Student: The target is the antirestriction protein ArdC from Litorivivens, and the binder is a nanobody.

Target: MIRHFVLLKWNQTLSEEQLTTFNAAYAALPEQVTSIRNIAHGPDKQFYPGNYDYVLMLDFDNKADLDDYVASPAHAELLEKVVGPFLEGWAIAQIEI

Starting nanobody: QVQLVESGGGLVQAGGSLRLSCAASGSIDKIVRMGWYRQAPGKERELVAAIISDGSTNYADSVKGRFTISRDNAKNTVYLQMNSLKPEDTAVYYCNFKVIIRENGLLFLGRYWGKGTPVTVSS

Predicted starting complex, target first:
Amino acid sequence: MIRHFVLLKWNQTLSEEQLTTFNAAYAALPEQVTSIRNIAHGPDKQFYPGNYDYVLMLDFDNKADLDDYVASPAHAELLEKVVGPFLEGWAIAQIEI
Amino acid sequence: QVQLVESGGGLVQAGGSLRLSCAASGSIDKIVRMGWYRQAPGKERELVAAIISDGSTNYADSVKGRFTISRDNAKNTVYLQMNSLKPEDTAVYYCNFKVIIRENGLLFLGRYWGKGTPVTVSS
Repeated sequence: MIRHFVLLKWNQTLSEEQLTTFNAAYAALPEQVTSIRNIAHGPDKQFYPGNYDYVLMLDFDNKADLDDYVASPAHAELLEKVVGPFLEGWAIAQIEI
Repeated sequence: QVQLVESGGGLVQAGGSLRLSCAASGSIDKIVRMGWYRQAPGKERELVAAIISDGSTNYADSVKGRFTISRDNAKNTVYLQMNSLKPEDTAVYYCNFKVIIRENGLLFLGRYWGKGTPVTVSS
């Protein structure tokens, strides 16, 4: 199983409405991409200095299923309209579990 | 693979105008955000203006009403019209693009900077 992590840093303070929109878009991903085995997402708890602002975790059976997500219309919409315009920085990583 | 080229900088008298251009070349699937930043000597790089895919704009307070960001999506080009220039506007101006790159059908975010174009406003 492949665990995919996404860490996001915002370029501005988000409104409550913007954050609600982002939370809803991520919550809808499993319905749009059926290969997603597990999901977790939400604002970072800000426990330590230097933390990112938002986290997404997705599990897939293998790399091919991860690639299908990365190529998907759902992913494209996230990048173009939902989170991309508001990003200062981002990081991604994958591990095998 | 993506290259940004700025133009239009130079020396100008206070109260004058300049128009900066920045064109992107290379493999771009979609442009998410185009922006202008500046860095004066001894200062941190700061946002001047940005325009996002829906056409919404954002300006630094110090330039509102004097500077206008615009774009030509067909040419992957962003512009900055700078009017009523002040000596405090003296800096190196950088364009920045946030883009979606398609590689073998896979979509990734990319962020690219231009090399910078110097602007000097003399009193």

Which site does it cover?

Tutor: A mostly helical surface from ArdC's Asp67 to Pro85, continuing through Leu87 to the strand residues Glu88 and Trp90. The nanobody reaches it mainly through CDR3, helped by CDR1 and CDR2. Numbering is sequential along each chain, not an antibody scheme. All structures and outcomes here come from computation, not an assay.

Student: Call the best design so far the reference, and imagine one differing only by I100V. How would its predicted affinity compare?

Tutor: It is roughly unchanged. In CDR3, the shorter valine still meets the target's Leu79 but no longer Glu80, which also loses its salt bridge to the binder's Lys30. These losses seem tolerable, and the reference stays.

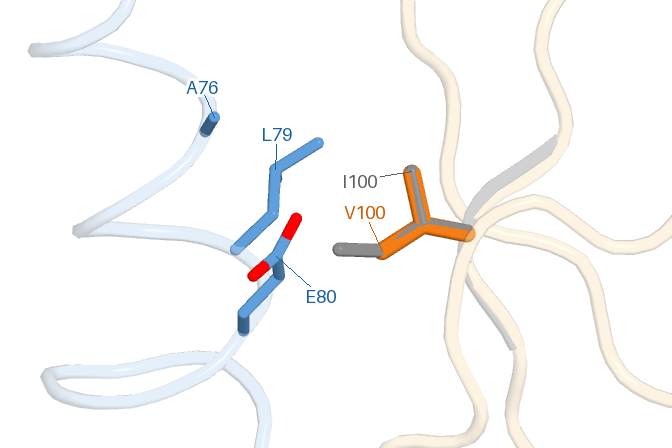
I100V near ArdC's Leu79 and Glu80, with the old side chain gray, the new one orange and target residues blue. Throughout, dashed lines are the polar contacts of just the one model drawn; the text goes by what most predictions agree on, which may be fewer bonds.

Student: Does K30L sacrifice predicted binding strength?

Tutor: Yes, a great deal. Lys30 in CDR1 pairs with the target's Glu80, whereas the leucine design cannot be placed reliably. A hydrophobic side chain may be ill suited beside that acid.

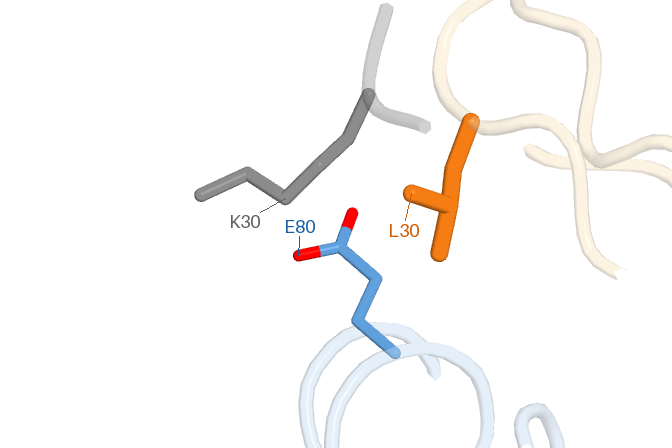
K30L beside ArdC's Glu80.

Student: Is L106S+L107V predicted to be a poorer binder than the reference?

Tutor: Yes, far poorer. The two CDR3 leucines cover the target's Asp67, Val70 and Ala76, and without them no dependable arrangement emerges. Lost hydrophobic surface is a plausible cause, but neither replacement can be singled out.

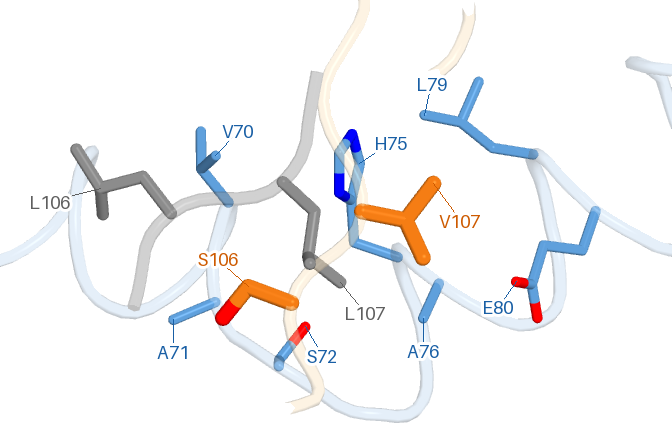
L106S+L107V near ArdC's Val70 and Ala76.

Student: Suppose the only change is R111D. How does affinity compare?

Tutor: It is predicted to be higher, so this becomes the reference. Arg111 in CDR3 hydrogen-bonds to the backbone of the target's Glu88, while aspartate lies against Trp90. The binder's Tyr37 now hydrogen-bonds to Glu88, and its Lys98 trades bonds to the target's backbone for packing. Removing a positive charge near Lys98 may allow this rearrangement.

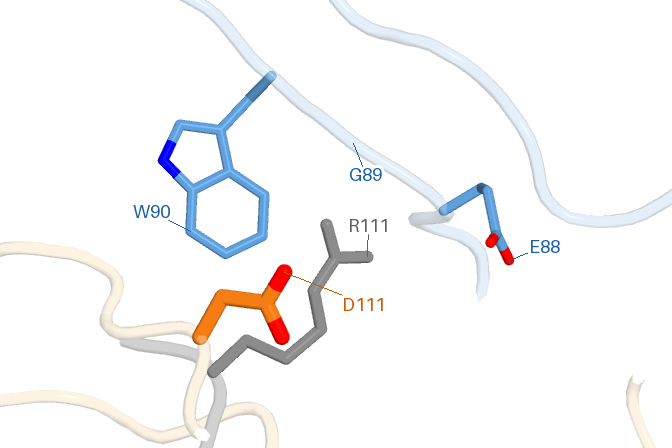
R111D near ArdC's Glu88 and Trp90.

Student: Does S53R+D111L cost binding strength?

Tutor: Yes, the predicted loss is large. Arg53 in CDR2 makes a salt bridge to the target's Glu80, which serine hardly reaches. But Leu111 only grazes the target's Trp90, the binder's Lys98 stops resting on Glu88 and Trp90, and the Tyr37 hydrogen bond disappears. Those losses may outweigh the new bridge, though the replacements are not tested separately.

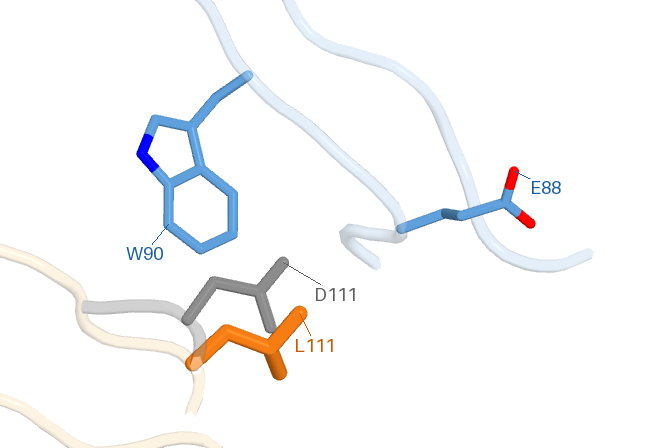
D111L near ArdC's Glu88 and Trp90.

Student: Is the K30N design a poorer binder?

Tutor: Yes, by prediction. Asparagine is polar, but short and neutral, and keeps neither lysine's packing nor its salt bridge with the target's Glu80. New contacts elsewhere, with the target's Pro85 and Asn11, apparently do not compensate.

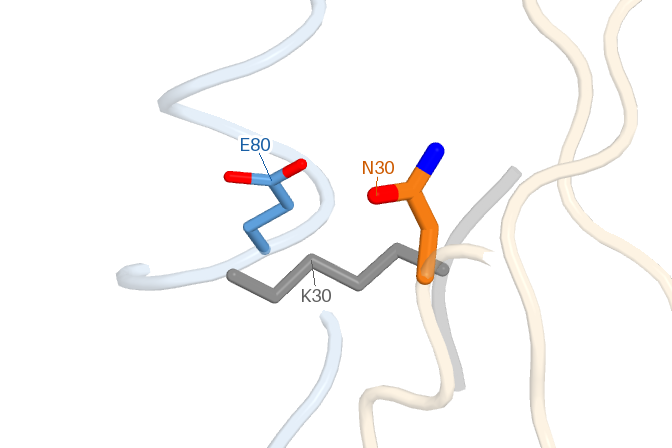
K30N beside ArdC's Glu80.

Student: Picture the reference with just L107N. What happens to affinity?

Tutor: Computed affinity is comparable, so the replacement is not kept. Both residues pair backbone to backbone with the target's Val70. Asparagine gives up leucine's contact with Ala76 and adds hydrogen bonds to the backbone of Val70 and Ala71, seemingly an even trade.

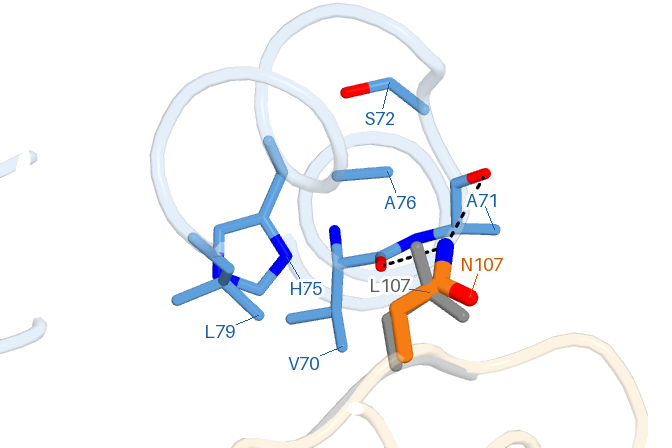
L107N near ArdC's Val70, Ala71 and Ala76.

Student: Does L106E+L107F give up binding strength?

Tutor: Yes, predicted strength falls. Both new side chains reach the target's Ala71, but Glu106 puts a negative charge beside its Asp67, where leucine simply packs. The binder's Lys98 also leaves Trp90. Repulsion is a likely contributor, although phenylalanine may share the responsibility.

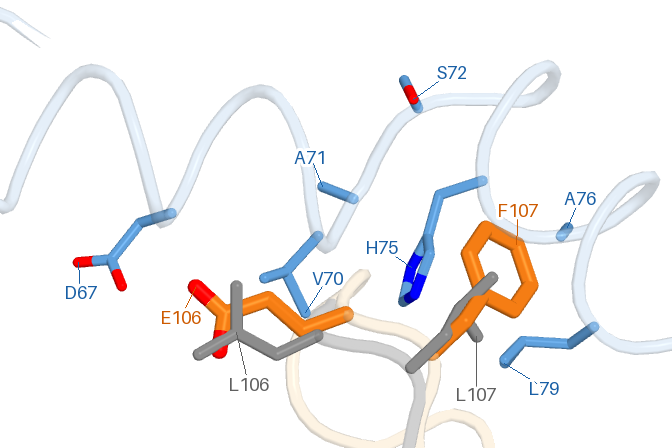
L106E+L107F near ArdC's Asp67, Val70 and Ala71.

Student: Does I100L+L107N make a poorer binder?

Tutor: No, it is predicted to bind better, and both replacements enter the reference. Leu100 keeps isoleucine's contact with the target's Leu79. Asn107 again bonds to Val70 and Ala71, but now also makes a backbone hydrogen bond to His75 and rests against Ala76. Since L107N alone is neutral, Leu100 appears to matter, perhaps by letting the loop settle differently.

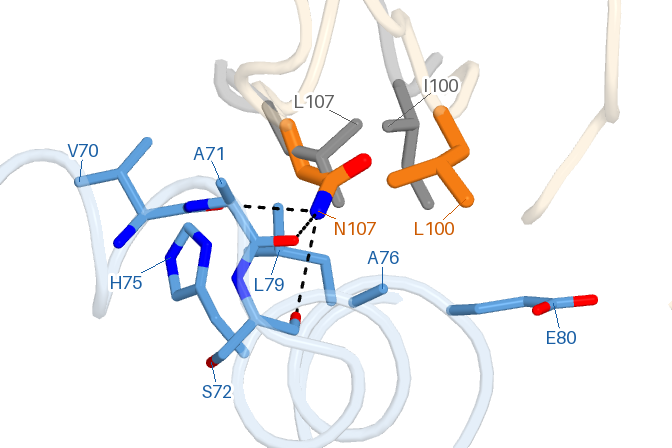
I100L+L107N near ArdC's Val70, His75 and Leu79.

Student: Imagine adding only R33S. How would affinity compare?

Tutor: It is modelled as higher, and Ser33 is carried forward. Arg33 in CDR1 contacts the target's Pro85 and the backbone of Leu87, whereas serine merely brushes Pro85. Elsewhere, the target's Glu88 loses its hydrogen bond to the binder's Tyr37 but gains a salt bridge with framework Arg45 and a backbone bond from Lys98. Tyr37 also reaches the target's Asn11. The smaller residue may let the framework approach more favorably.

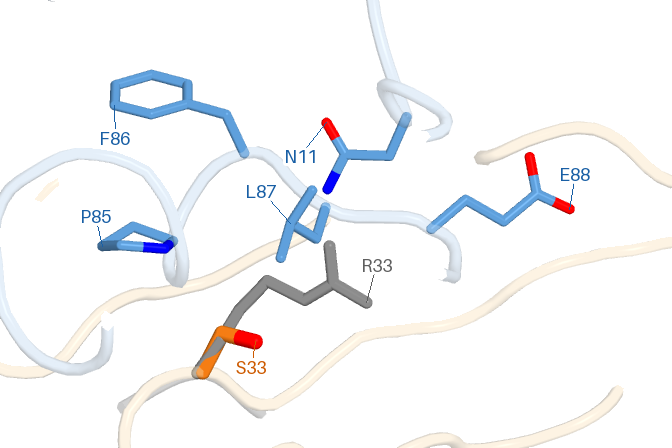
R33S near ArdC's Pro85, Leu87 and Glu88.

Student: Does K30H sacrifice strength?

Tutor: No, predicted strength is preserved, and the reference keeps lysine. Histidine scarcely meets the target's Glu80, so lysine's salt bridge seems dispensable here. The contacts do not explain why histidine is tolerated when asparagine, in an earlier reference, is not.

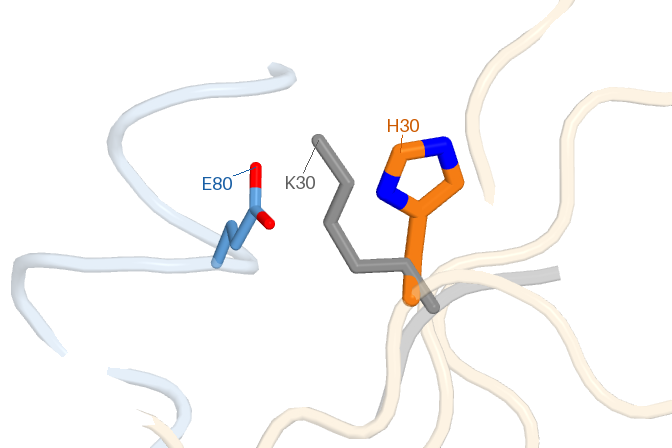
K30H beside ArdC's Glu80.

Student: Is L109V a poorer binder than the reference?

Tutor: Yes, it is predicted to be much poorer. At this CDR3 position, both residues touch the target's Leu79 and Trp90. However, the binder's Leu100 loses a contact it has with Glu80 in the reference, and Asn107 loses its bond to His75. The shorter, beta-branched valine may shift the loop.

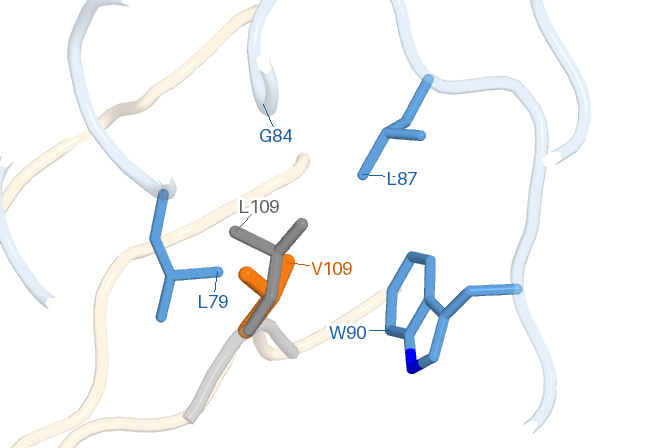
L109V near ArdC's Leu79 and Trp90.

Student: Consider a design differing by K98L+L100I. Where does its affinity stand?

Tutor: Below the reference, as computed. Lys98 in CDR3 lies along the target's Leu87, Glu88 and Trp90 and bonds to the Glu88 backbone, while leucine meets only Gly84. Ile100 keeps the same partners as leucine, but the binder's Asn107 loses bonds to Val70 and Ala71. Either replacement could contribute.

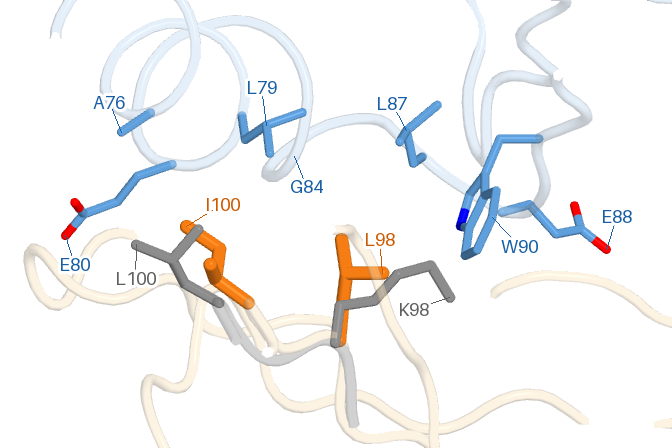
K98L+L100I near ArdC's Leu79, Gly84 and Glu88.

Student: Does L109Y cost any strength?

Tutor: Yes, predicted binding drops sharply. Tyrosine keeps leucine's partners, adds the target's Gly84 and Leu87, and hydrogen-bonds to its backbone. Yet the binder's Val32, Leu100 and Asn107 lose interactions with Pro85, Glu80 and His75, respectively. The ring may fit only by displacing its neighbors.

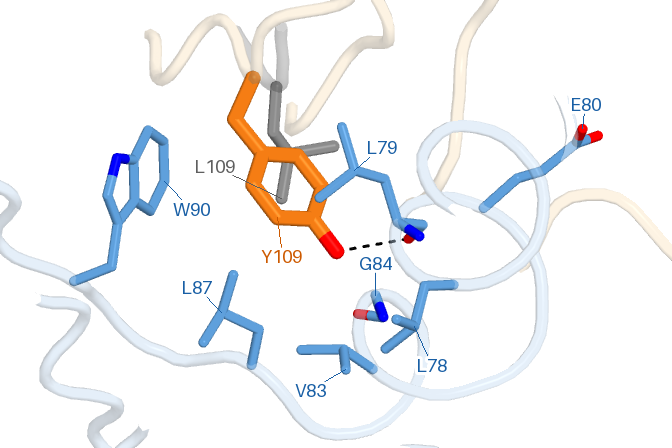
L109Y near ArdC's Leu79, Gly84, Leu87 and Trp90.

Student: Is F108V+L109F a weaker binder?

Tutor: Yes, far weaker in the prediction. Phe108 rests on the target's Val70, but valine finds no consistent partner. Phe109 spreads onto Gly84 and Leu87 as tyrosine does, and the binder's Lys98 leaves Trp90. This fits a size preference at position 109, though the two effects cannot be separated.

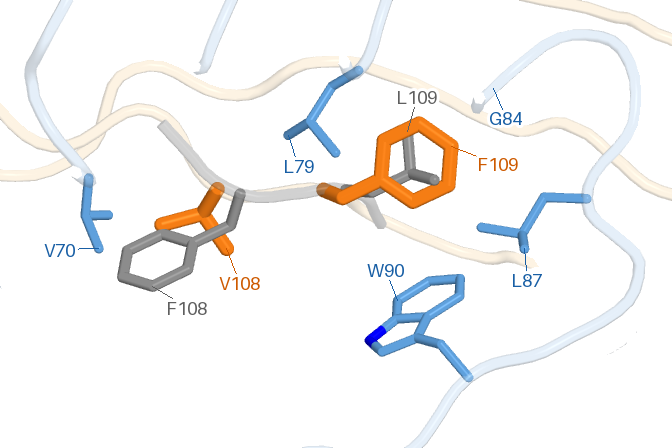
F108V+L109F near ArdC's Val70, Leu79 and Trp90.

Student: With G110V alone, how would affinity compare?

Tutor: It is expected to be lower. Glycine and valine both only skim the target's Trp90, but the binder's Tyr37 and Arg45 lose their contacts around Asn11 and Glu88. Glycine may permit a CDR3 shape that brings the framework close.

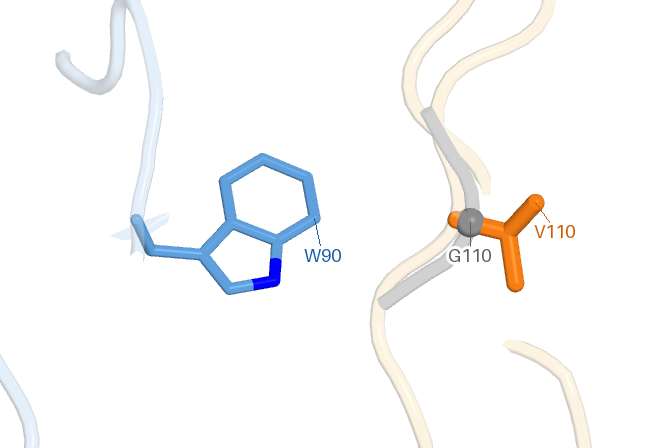
G110V beside ArdC's Trp90.

Student: Does V32W+N107K sacrifice binding strength?

Tutor: Yes, the modelled loss is large. Trp32 in CDR1 adds the target's Leu79 to valine's contacts. Lys107 abandons asparagine's hydrogen bonds and pairs with the target's Glu80, while the binder's Lys30 loses that bridge and Tyr37 loses its packing. Added bulk, the lost hydrogen bonds or both could be responsible.

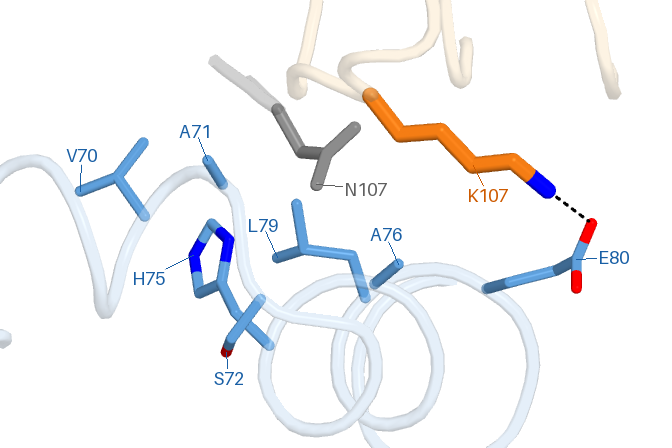
N107K near ArdC's Val70, His75 and Glu80.

Student: Which design is best overall?

Tutor: The one carrying R33S+I100L+L107N+R111D. It is predicted to bind far better than the start, with a confidently modelled interface.

Its sequence: QVQLVESGGGLVQAGGSLRLSCAASGSIDKIVSMGWYRQAPGKERELVAAIISDGSTNYADSVKGRFTISRDNAKNTVYLQMNSLKPEDTAVYYCNFKVLIRENGLNFLGDYWGKGTPVTVSS

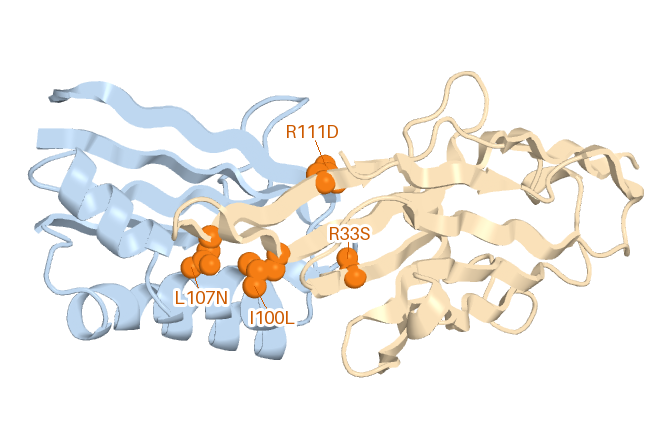
The whole complex, with ArdC pale blue, the nanobody pale orange and the side chains of R33S+I100L+L107N+R111D as orange spheres.

Student: What does this target want from a binder?

Tutor: The predictions favor moderately sized hydrophobic side chains at the center: Leu100 and especially Leu109 against the target's Leu79, with Val32 by its Pro85. Around the target's Val70, they favor Leu106 and Phe108 for packing, and Asn107 for hydrogen bonds when Leu100 accompanies it.

Near the target's Glu88 and Trp90, they favor Lys98 and Asp111, with small Ser33 and Gly110 apparently helping framework Tyr37 and Arg45 engage. Position 30 accepts lysine or histidine.

They disfavor leucine or asparagine at 30, a shorter or aromatic residue at 109, and valine at 110. Paired replacements also caution against an acid facing the target's Asp67, or bulk at 32 with lysine at 107. Extra contacts at one position seem to count for little when they unsettle the others.